# A nanobody on the epsilon subunit of ATP synthase: substitutions at the interface

The nanobody covers a face of the target made mostly of β-strands, with loops along one side. Apolar side chains, including an exposed tryptophan, sit there among several acidic residues, so both greasy and charged partners have something to meet. The target is ATP synthase F1 subunit epsilon from Chloroflexota. All structures and outcomes below are computed, not measured; they are plausible but untested.

Target sequence: MMADLPERMVLEVVTPEGVVLREKARELLVEASDGWIGILPGHAPLIARLKGGVLEYEGDDGRRHVTIGEGTLKVRPEKVTVLTRTAILR

Starting nanobody sequence: QVQLQESGGGLVQAGGSLRLSCTASGRTSRIFLMGWFRQAPGKEREFVATVILGGIRTDYADSVKGRFTISRDNAKNTVYLQMNSLKPEDTAVYYCAAVDFGRRTGSESSYYWGQGTQVTVSS

Predicted starting complex, target first:
Amino acid sequence: MMADLPERMVLEVVTPEGVVLREKARELLVEASDGWIGILPGHAPLIARLKGGVLEYEGDDGRRHVTIGEGTLKVRPEKVTVLTRTAILR
Amino acid sequence: QVQLQESGGGLVQAGGSLRLSCTASGRTSRIFLMGWFRQAPGKEREFVATVILGGIRTDYADSVKGRFTISRDNAKNTVYLQMNSLKPEDTAVYYCAAVDFGRRTGSESSYYWGQGTQVTVSS
Repeated sequence: MMADLPERMVLEVVTPEGVVLREKARELLVEASDGWIGILPGHAPLIARLKGGVLEYEGDDGRRHVTIGEGTLKVRPEKVTVLTRTAILR
Repeated sequence: QVQLQESGGGLVQAGGSLRLSCTASGRTSRIFLMGWFRQAPGKEREFVATVILGGIRTDYADSVKGRFTISRDNAKNTVYLQMNSLKPEDTAVYYCAAVDFGRRTGSESSYYWGQGTQVTVSS
């Protein structure tokens, strides 16, 4: 029996005002300080710094993107958290 | 894992055009970016153009803006580089590159690379 990878991950975007986005995503592209990072469900733990840019994800209703400010990206196999000063949902 | 095959290189007169193709095979479902780099004799390899395979971002080196256009055909796992108004300084080996999920575009050492196709622009 093979262990299955998760088909989706939880994406949370958090600002000082609280959680401004919580979605299930099949893939995530994040503009981090040193370039783009591509994340799929099951990704090994990762922490990266953000200096502002775009976060793009594929959810159940298609592709969406969020403009994010400075902050931190925290990746776990089934959950990705973006801690950022500002977020503009598109 | 992922193999990249370039085609379309050749000899062309200055002012002319060429279209390069790069087809990806293998485990291509994890590629999120493809692009082109080039290396002239005695020079470092340099960035030319990239496209994110979600389709919304293309980027170009300043030296090729307005003359080169990157495009893609997702159904064929293929990216194209349309090169117009070619100059002798565009002479180089052109390499296709790809980045898969789990990697970063800021680390060229982790890219998949093709074997290259020669482009020669004569006066």

Numbering runs sequentially along each chain. In the starting model, binder Phe32 (CDR1) lies against target Leu29, Trp36 and Gly38, while Ile52 (CDR2) covers Trp36. Arg57 (CDR2) pairs with Glu31. In CDR3, Phe101 covers a patch from Glu27 to Leu40, Gly102 makes a backbone hydrogen bond with Gly38, Arg104 pairs with Asp34, and Thr105 holds Trp36. Each candidate below is compared with the parent, the best design so far.

1. What happens with I52T + R104Y + G106V? In the parent, Ile52 covers target Trp36, Arg104 forms a salt bridge with Asp34 and rests on Ile37, and Gly106 only grazes Asp34 and Gly35. Predicted binding is reduced, and the parent stays. The model does not place the new side chains reliably. Tyrosine cannot replace arginine's positive charge opposite Asp34, which may contribute, but the three effects cannot be separated.

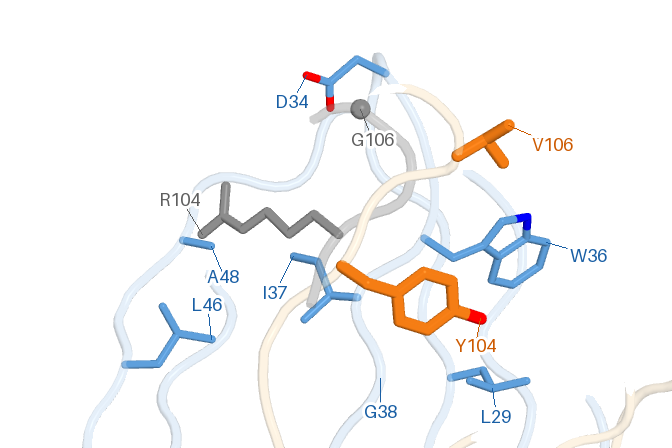
Binder substitutions R104Y + G106V, with old side chains gray, new ones orange and target residues, including Asp34, Trp36 and Ile37, blue. These views use one predicted model apiece and draw its polar contacts as dashes; the text follows the consensus of the predictions, so the two can differ.

2. Can the apolar contacts be retuned with I52L + F101Y + G102S? Ile52 sits on target Trp36, Phe101 spans Glu27, Leu29, Gly38, Ile39 and Leu40, and Gly102 bonds to Gly38 through its backbone. The candidate comes out behind in the prediction, so the parent is kept. No trustworthy new contacts emerge. A side chain at 102 may crowd the strand, though the other two changes could equally matter.

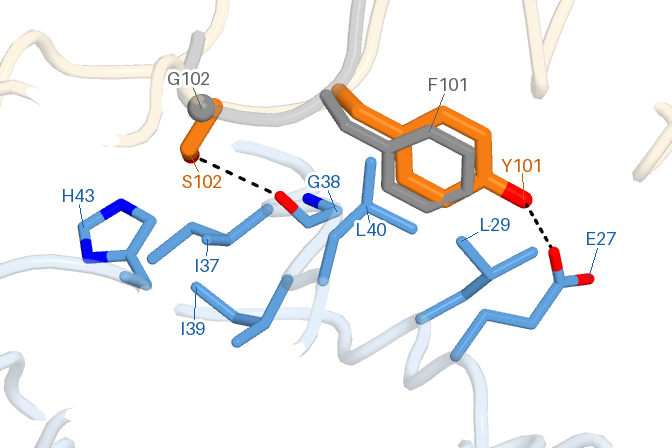
Binder substitutions F101Y + G102S near target Glu27, Leu29, Gly38 and Leu40.

3. What does G102L do by itself? Gly102, in CDR3, offers no side chain, only its backbone hydrogen bond with target Gly38. The substitution is predicted to be deleterious and is not carried forward. The pose of Leu102 is uncertain; the likely problem is bulk where the parent has none.

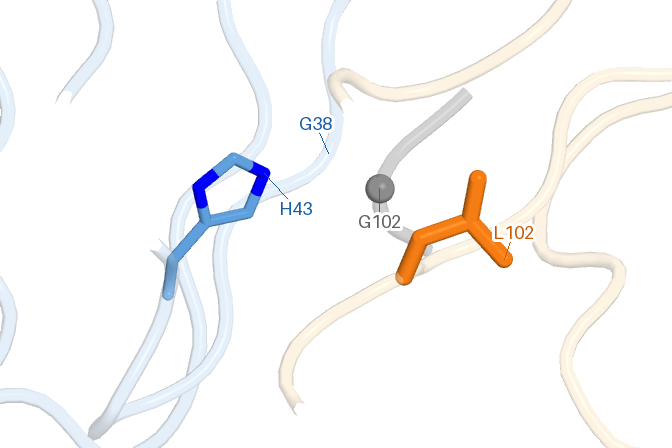
Binder substitution G102L beside target Gly38 and His43.

4. Does Ile52 need its full apolar bulk, or will I52T serve? In the parent this CDR2 side chain lies on target Trp36. The predicted effect is negative, and isoleucine remains. Thr52 has no well-defined contacts in the model. Threonine is smaller and more polar, so it probably covers the tryptophan less well.

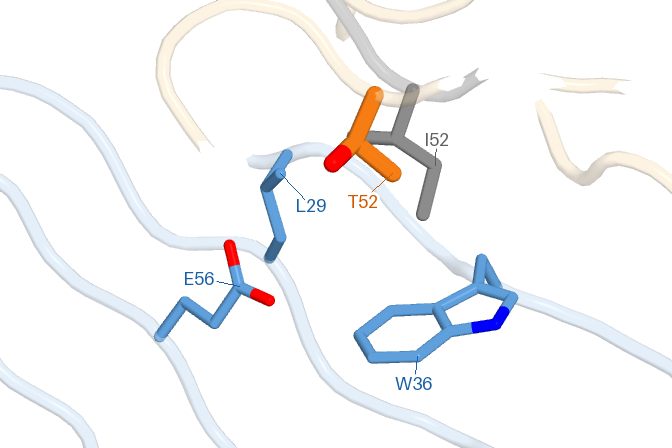
Binder substitution I52T near target Leu29, Trp36 and Glu56.

5. How does I52N + I56P + R104N fare? Ile52 touches target Trp36, Ile56 (CDR2) touches Glu56, and Arg104 pairs with Asp34 while resting on Ile37. Predicted binding is reduced, and the parent is unchanged. The new contacts cannot be read with confidence. Asparagine is uncharged and cannot keep the salt bridge at 104, a probable cost, but no single change can be blamed.

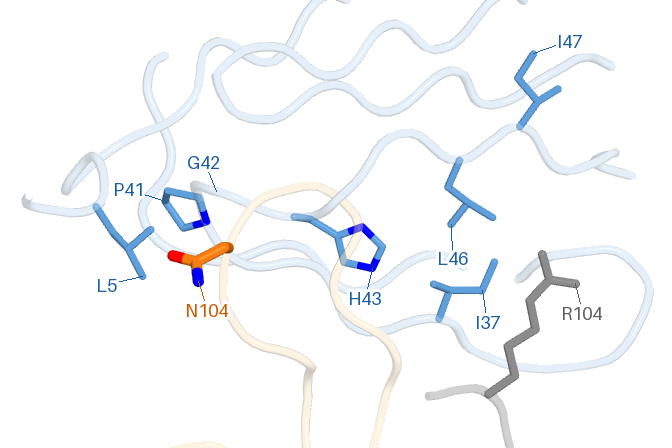
Binder substitution R104N laid onto the earlier design's pose, near target Ile37, Pro41 and His43.

6. If apolar contact matters at 52, is a larger aromatic better, as in I52W? The residue being replaced is again Ile52, lying on target Trp36. This candidate comes out behind in the prediction, leaving the parent in place. The model is unsure where Trp52 goes. Its much greater size may simply not fit the space isoleucine fills.

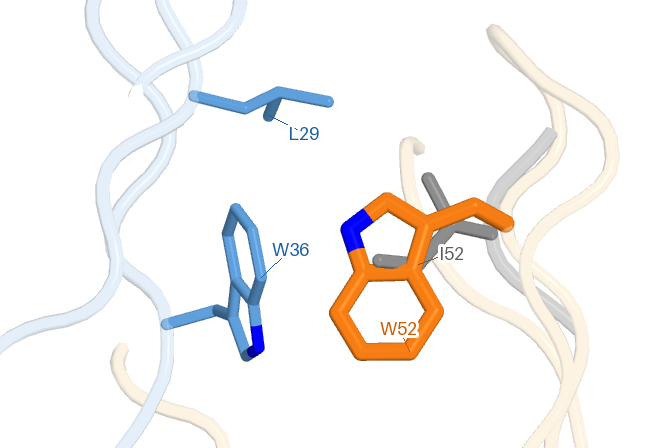
Binder substitution I52W beside target Leu29 and Trp36.

7. What follows from R30N + T105A + G106Q? Arg30 (CDR1) rests on target Leu40. Thr105 bonds to Trp36 through its backbone, and its side chain also bonds to that residue's backbone. Gly106 has only slight contact with Asp34 and Gly35. The combination is predicted to be deleterious, and the parent stands. The new side chains have no dependable placement. Alanine lacks the hydroxyl needed for the side-chain hydrogen bond, which may be part of the loss.

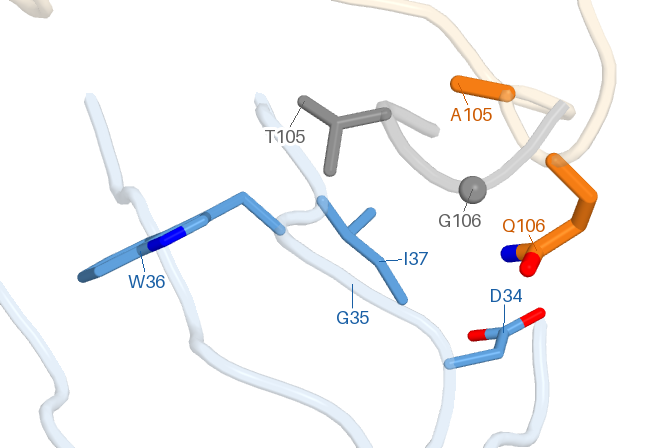
Binder substitutions T105A + G106Q laid onto the earlier design's pose, near target Asp34, Gly35 and Trp36.

8. Can a small polar group help at the edge of CDR3, through G106S? Gly106 merely brushes target Asp34 and Gly35. Predicted binding is improved, and G106S enters the parent. Ser106 now lies against Asp34, and binder Arg103 gains a backbone hydrogen bond with Gly38, while Ile56 loses its contact with Glu56. A small polar side chain plausibly suits an acidic loop residue.

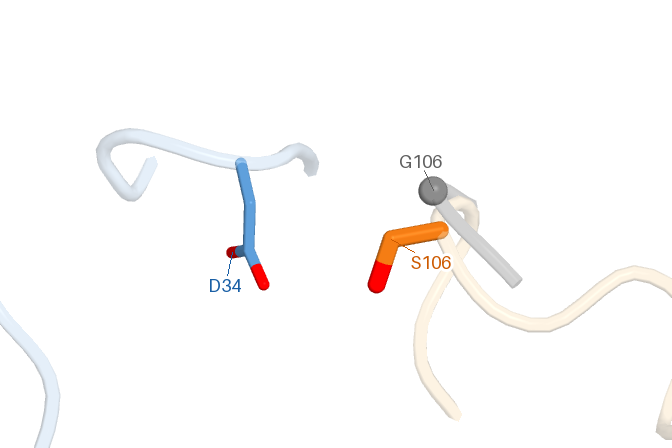
Binder substitution G106S beside target Asp34.

9. Will the CDR1 and CDR2 contacts accept F32R + I56Y + D59L? In this parent Phe32 sits on target Leu29 and Gly38, Ile56 barely reaches His65, and Asp59 barely reaches Trp36. Predicted binding is strongly reduced, and none of the three is kept. The model settles on no clear contacts for them. Putting a charge where Phe32 meets an apolar surface is a likely cost, though not an isolated one.

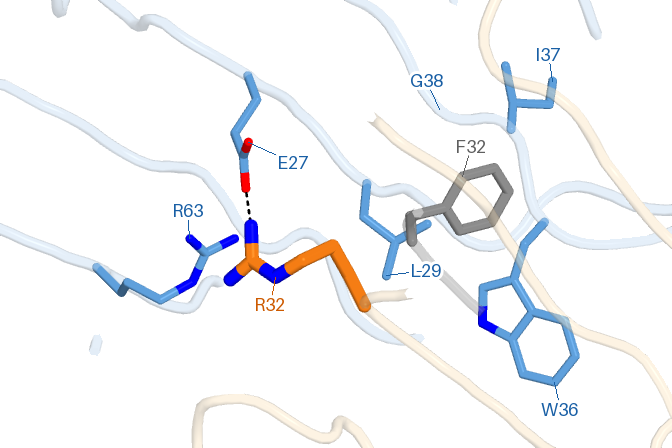
Binder substitution F32R among target Leu29, Trp36, Ile37 and Gly38.

10. What does one added hydroxyl do in F101Y? Phe101 covers target Glu27, Leu29, Gly38, Ile39 and Leu40. The predicted effect is negative, and phenylalanine stays. Tyr101 gains a hydrogen bond to Glu27 but leaves Leu29. Elsewhere, Ser106 gains a hydrogen bond to the backbone of Asp34, while Arg57 loses its salt bridge with Glu31 and Arg103 its backbone bond with Gly38. Those losses may outweigh the gains.

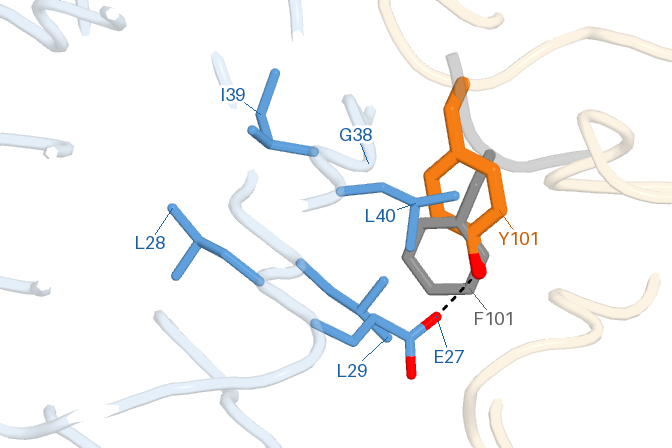
Binder substitution F101Y near target Glu27, Leu29, Gly38 and Leu40.

11. How does G54T + R57Q + G102I compare? Gly54 (CDR2) just grazes target Glu56, Arg57 pairs with Glu31 and lies on Trp36, and Gly102 bonds to Gly38 through its backbone. The candidate falls far behind in the prediction, and the parent remains. Its new contacts are unresolved. Glutamine has no charge to offer Glu31, and isoleucine adds bulk at 102; either may hurt.

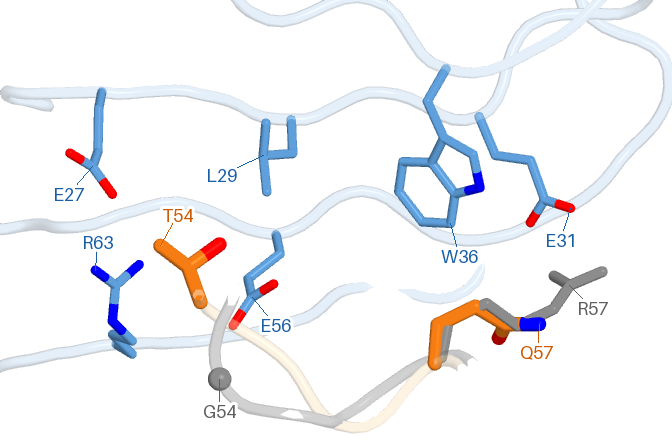
Binder substitutions G54T + R57Q laid onto the earlier design's pose, near target Glu31, Trp36 and Glu56.

12. Could G54A + T105V + S106D work instead? Gly54 grazes target Glu56, Thr105 makes its backbone and side-chain hydrogen bonds to Trp36, and Ser106 lies against Asp34. The set is predicted to be strongly deleterious and is dropped. The model gives no firm contacts for the replacements. Asp106 would put a negative charge near Asp34, a probable source of repulsion, but its share is unknown.

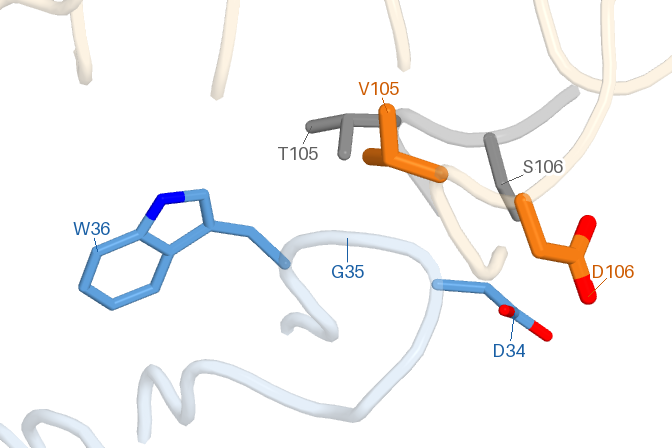
Binder substitutions T105V + S106D near target Asp34, Gly35 and Trp36.

13. Can apolar contact alone hold position 105, as in T105L? Thr105 packs on target Trp36 and bonds to it through both backbone and side chain. Predicted binding is strongly reduced, so threonine is retained. Leu105 cannot be placed with confidence. Leucine cannot make the side-chain hydrogen bond, a likely cost in this parent.

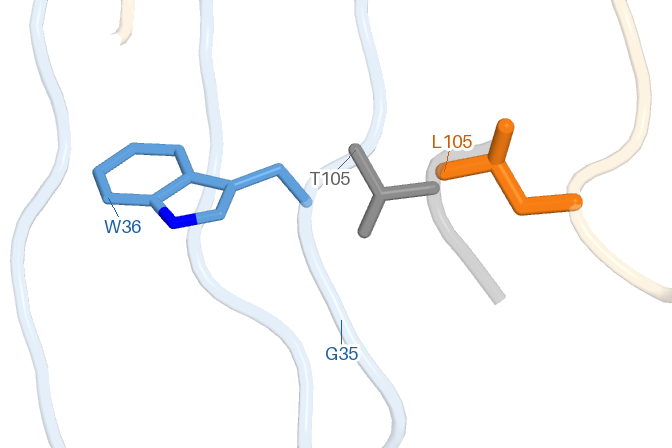
Binder substitution T105L laid onto the earlier design's pose, beside target Gly35 and Trp36.

14. What if the charge at 57 is reversed by R57E? Arg57 pairs with target Glu31 and also covers Trp36. The predicted effect is strongly negative, and arginine stays. No clear contacts replace the old ones. Glutamate beside an acidic partner should repel rather than attract.

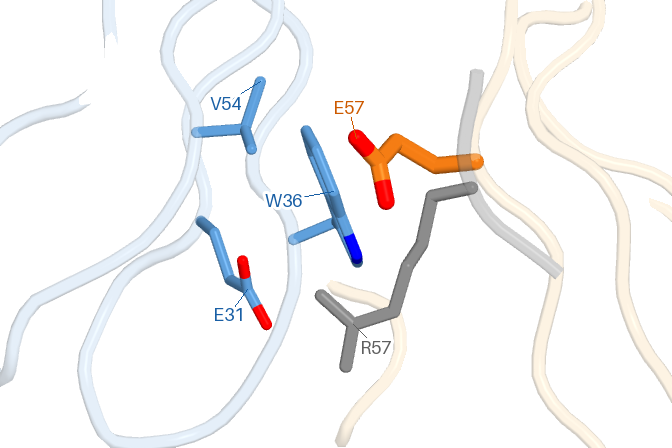
Binder substitution R57E near target Glu31, Trp36 and Val54.

15. What does D100E + F101Y + T105L do as a set? Asp100 has no steady target contact, Phe101 covers the patch from Glu27 to Leu40, and Thr105 bonds to target Trp36. The candidate comes out ahead in the prediction, and all three substitutions join the parent. Tyr101 bonds to Glu27, Leu105 shifts onto Gly35, and Arg57 exchanges Glu31 for a salt bridge with Glu56. That new charge pairing may help offset the lost threonine bonds, but the contacts do not show which substitution matters most.

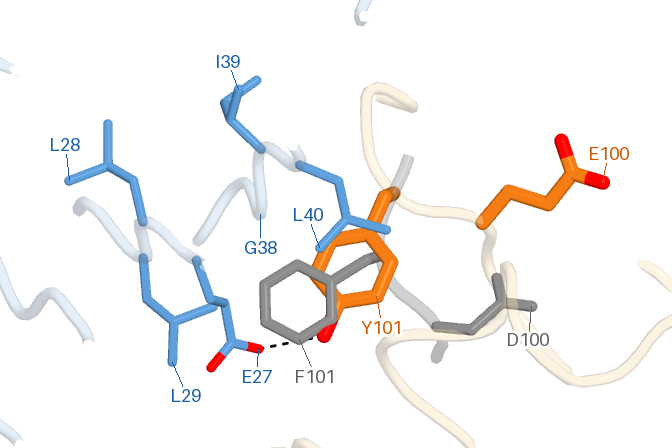
Binder substitutions D100E + F101Y near target Glu27, Leu29, Gly38 and Leu40.

16. Does S107P matter at a position that touches nothing? Ser107, late in CDR3, has no steady contact with the target. Even so, predicted binding is strongly reduced, and serine is kept. Pro107 has no reliable pose, and the contacts do not explain the result.

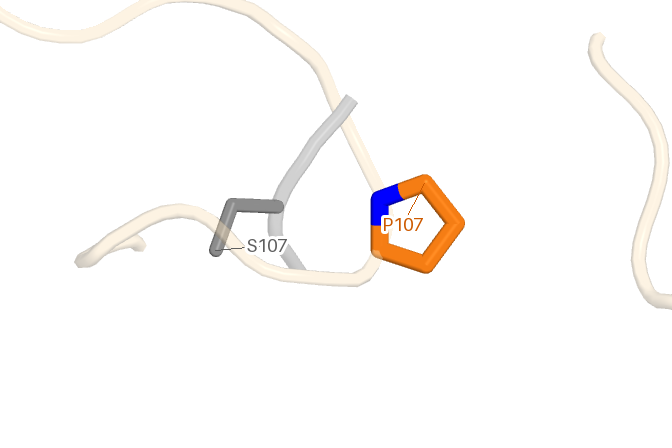
Binder substitution S107P, with no target residue close enough to be drawn.

17. And what of L33A + I56G + S107P? In this parent Leu33 (CDR1), Ile56 and Ser107 all lack steady target contacts. Predicted binding is improved, and all three are carried forward. They still touch nothing steadily, but Arg104 now reaches target Ala32 and Ile37, and Leu105 regains a backbone hydrogen bond with Trp36. Ser106 loses its contacts with Asp34. The benefit is probably indirect, and whether L33A, I56G or both offset S107P is unresolved.

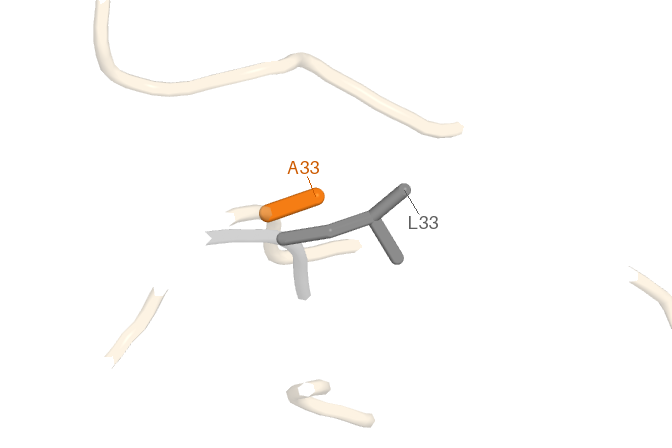
Binder substitution L33A, with no target residue close enough to be drawn.

18. Does S29A + I52R + L105T suit this parent? Ser29 (CDR1) scarcely meets target Leu40, Ile52 covers Leu29 and Trp36, and Leu105 packs on Trp36 while bonding to it through its backbone. The candidate falls well behind in the prediction, and the parent stands. The replacements have no dependable contacts. A charged Arg52 on an apolar patch is a plausible cost, though it is not tested alone.

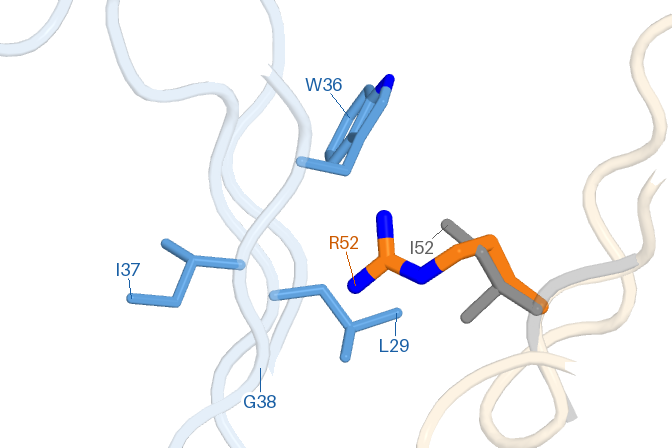
Binder substitution I52R laid onto the earlier design's pose, near target Leu29, Trp36 and Gly38.

The overall best is therefore the parent left standing: the starting design with L33A + I56G + D100E + F101Y + T105L + G106S + S107P. Its predicted binding is far better than the start's, and its modelled interface carries moderate confidence.

Final nanobody sequence: QVQLQESGGGLVQAGGSLRLSCTASGRTSRIFAMGWFRQAPGKEREFVATVILGGGRTDYADSVKGRFTISRDNAKNTVYLQMNSLKPEDTAVYYCAAVEYGRRLSPESSYYWGQGTQVTVSS

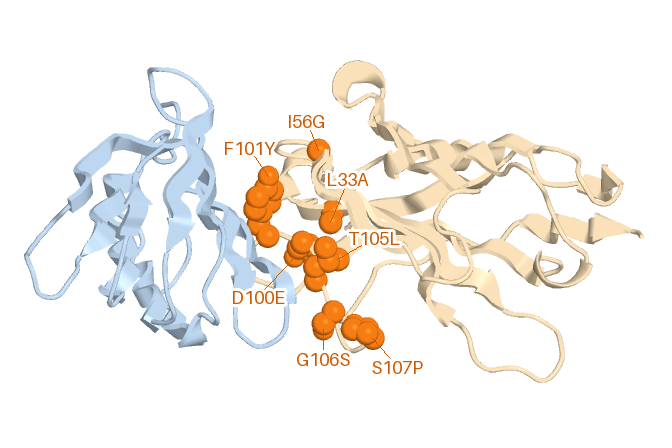
The whole final complex, with the target pale blue, the binder pale orange and the side chains that differ from the start as orange spheres.

What does this target want from a binder? The predictions favor a medium-sized apolar side chain at 52, over target Leu29 and Trp36: isoleucine outperforms threonine and tryptophan alone, and leucine, asparagine and arginine within sets. They favor glycine at 102, next to Gly38, and arginine at 57, facing Glu31 or Glu56. Keeping an aromatic at 32 and arginine at 104, near Asp34, also looks sensible, though replacements there appear only in combinations.

Other positions depend on context. At 101, an aromatic suits the patch from Glu27 to Leu40, but tyrosine is favored only alongside D100E and T105L. Leucine at 105 likewise fails alone and succeeds in that set. Serine at 106 is favored over glycine, while larger or acidic replacements there fare poorly in mixed sets.

The predictions advise against negative charge at 57 and added bulk at 102. They also caution against judging a substitution by contact alone: proline at 107 touches nothing steadily, yet is unfavorable alone and acceptable with L33A and I56G.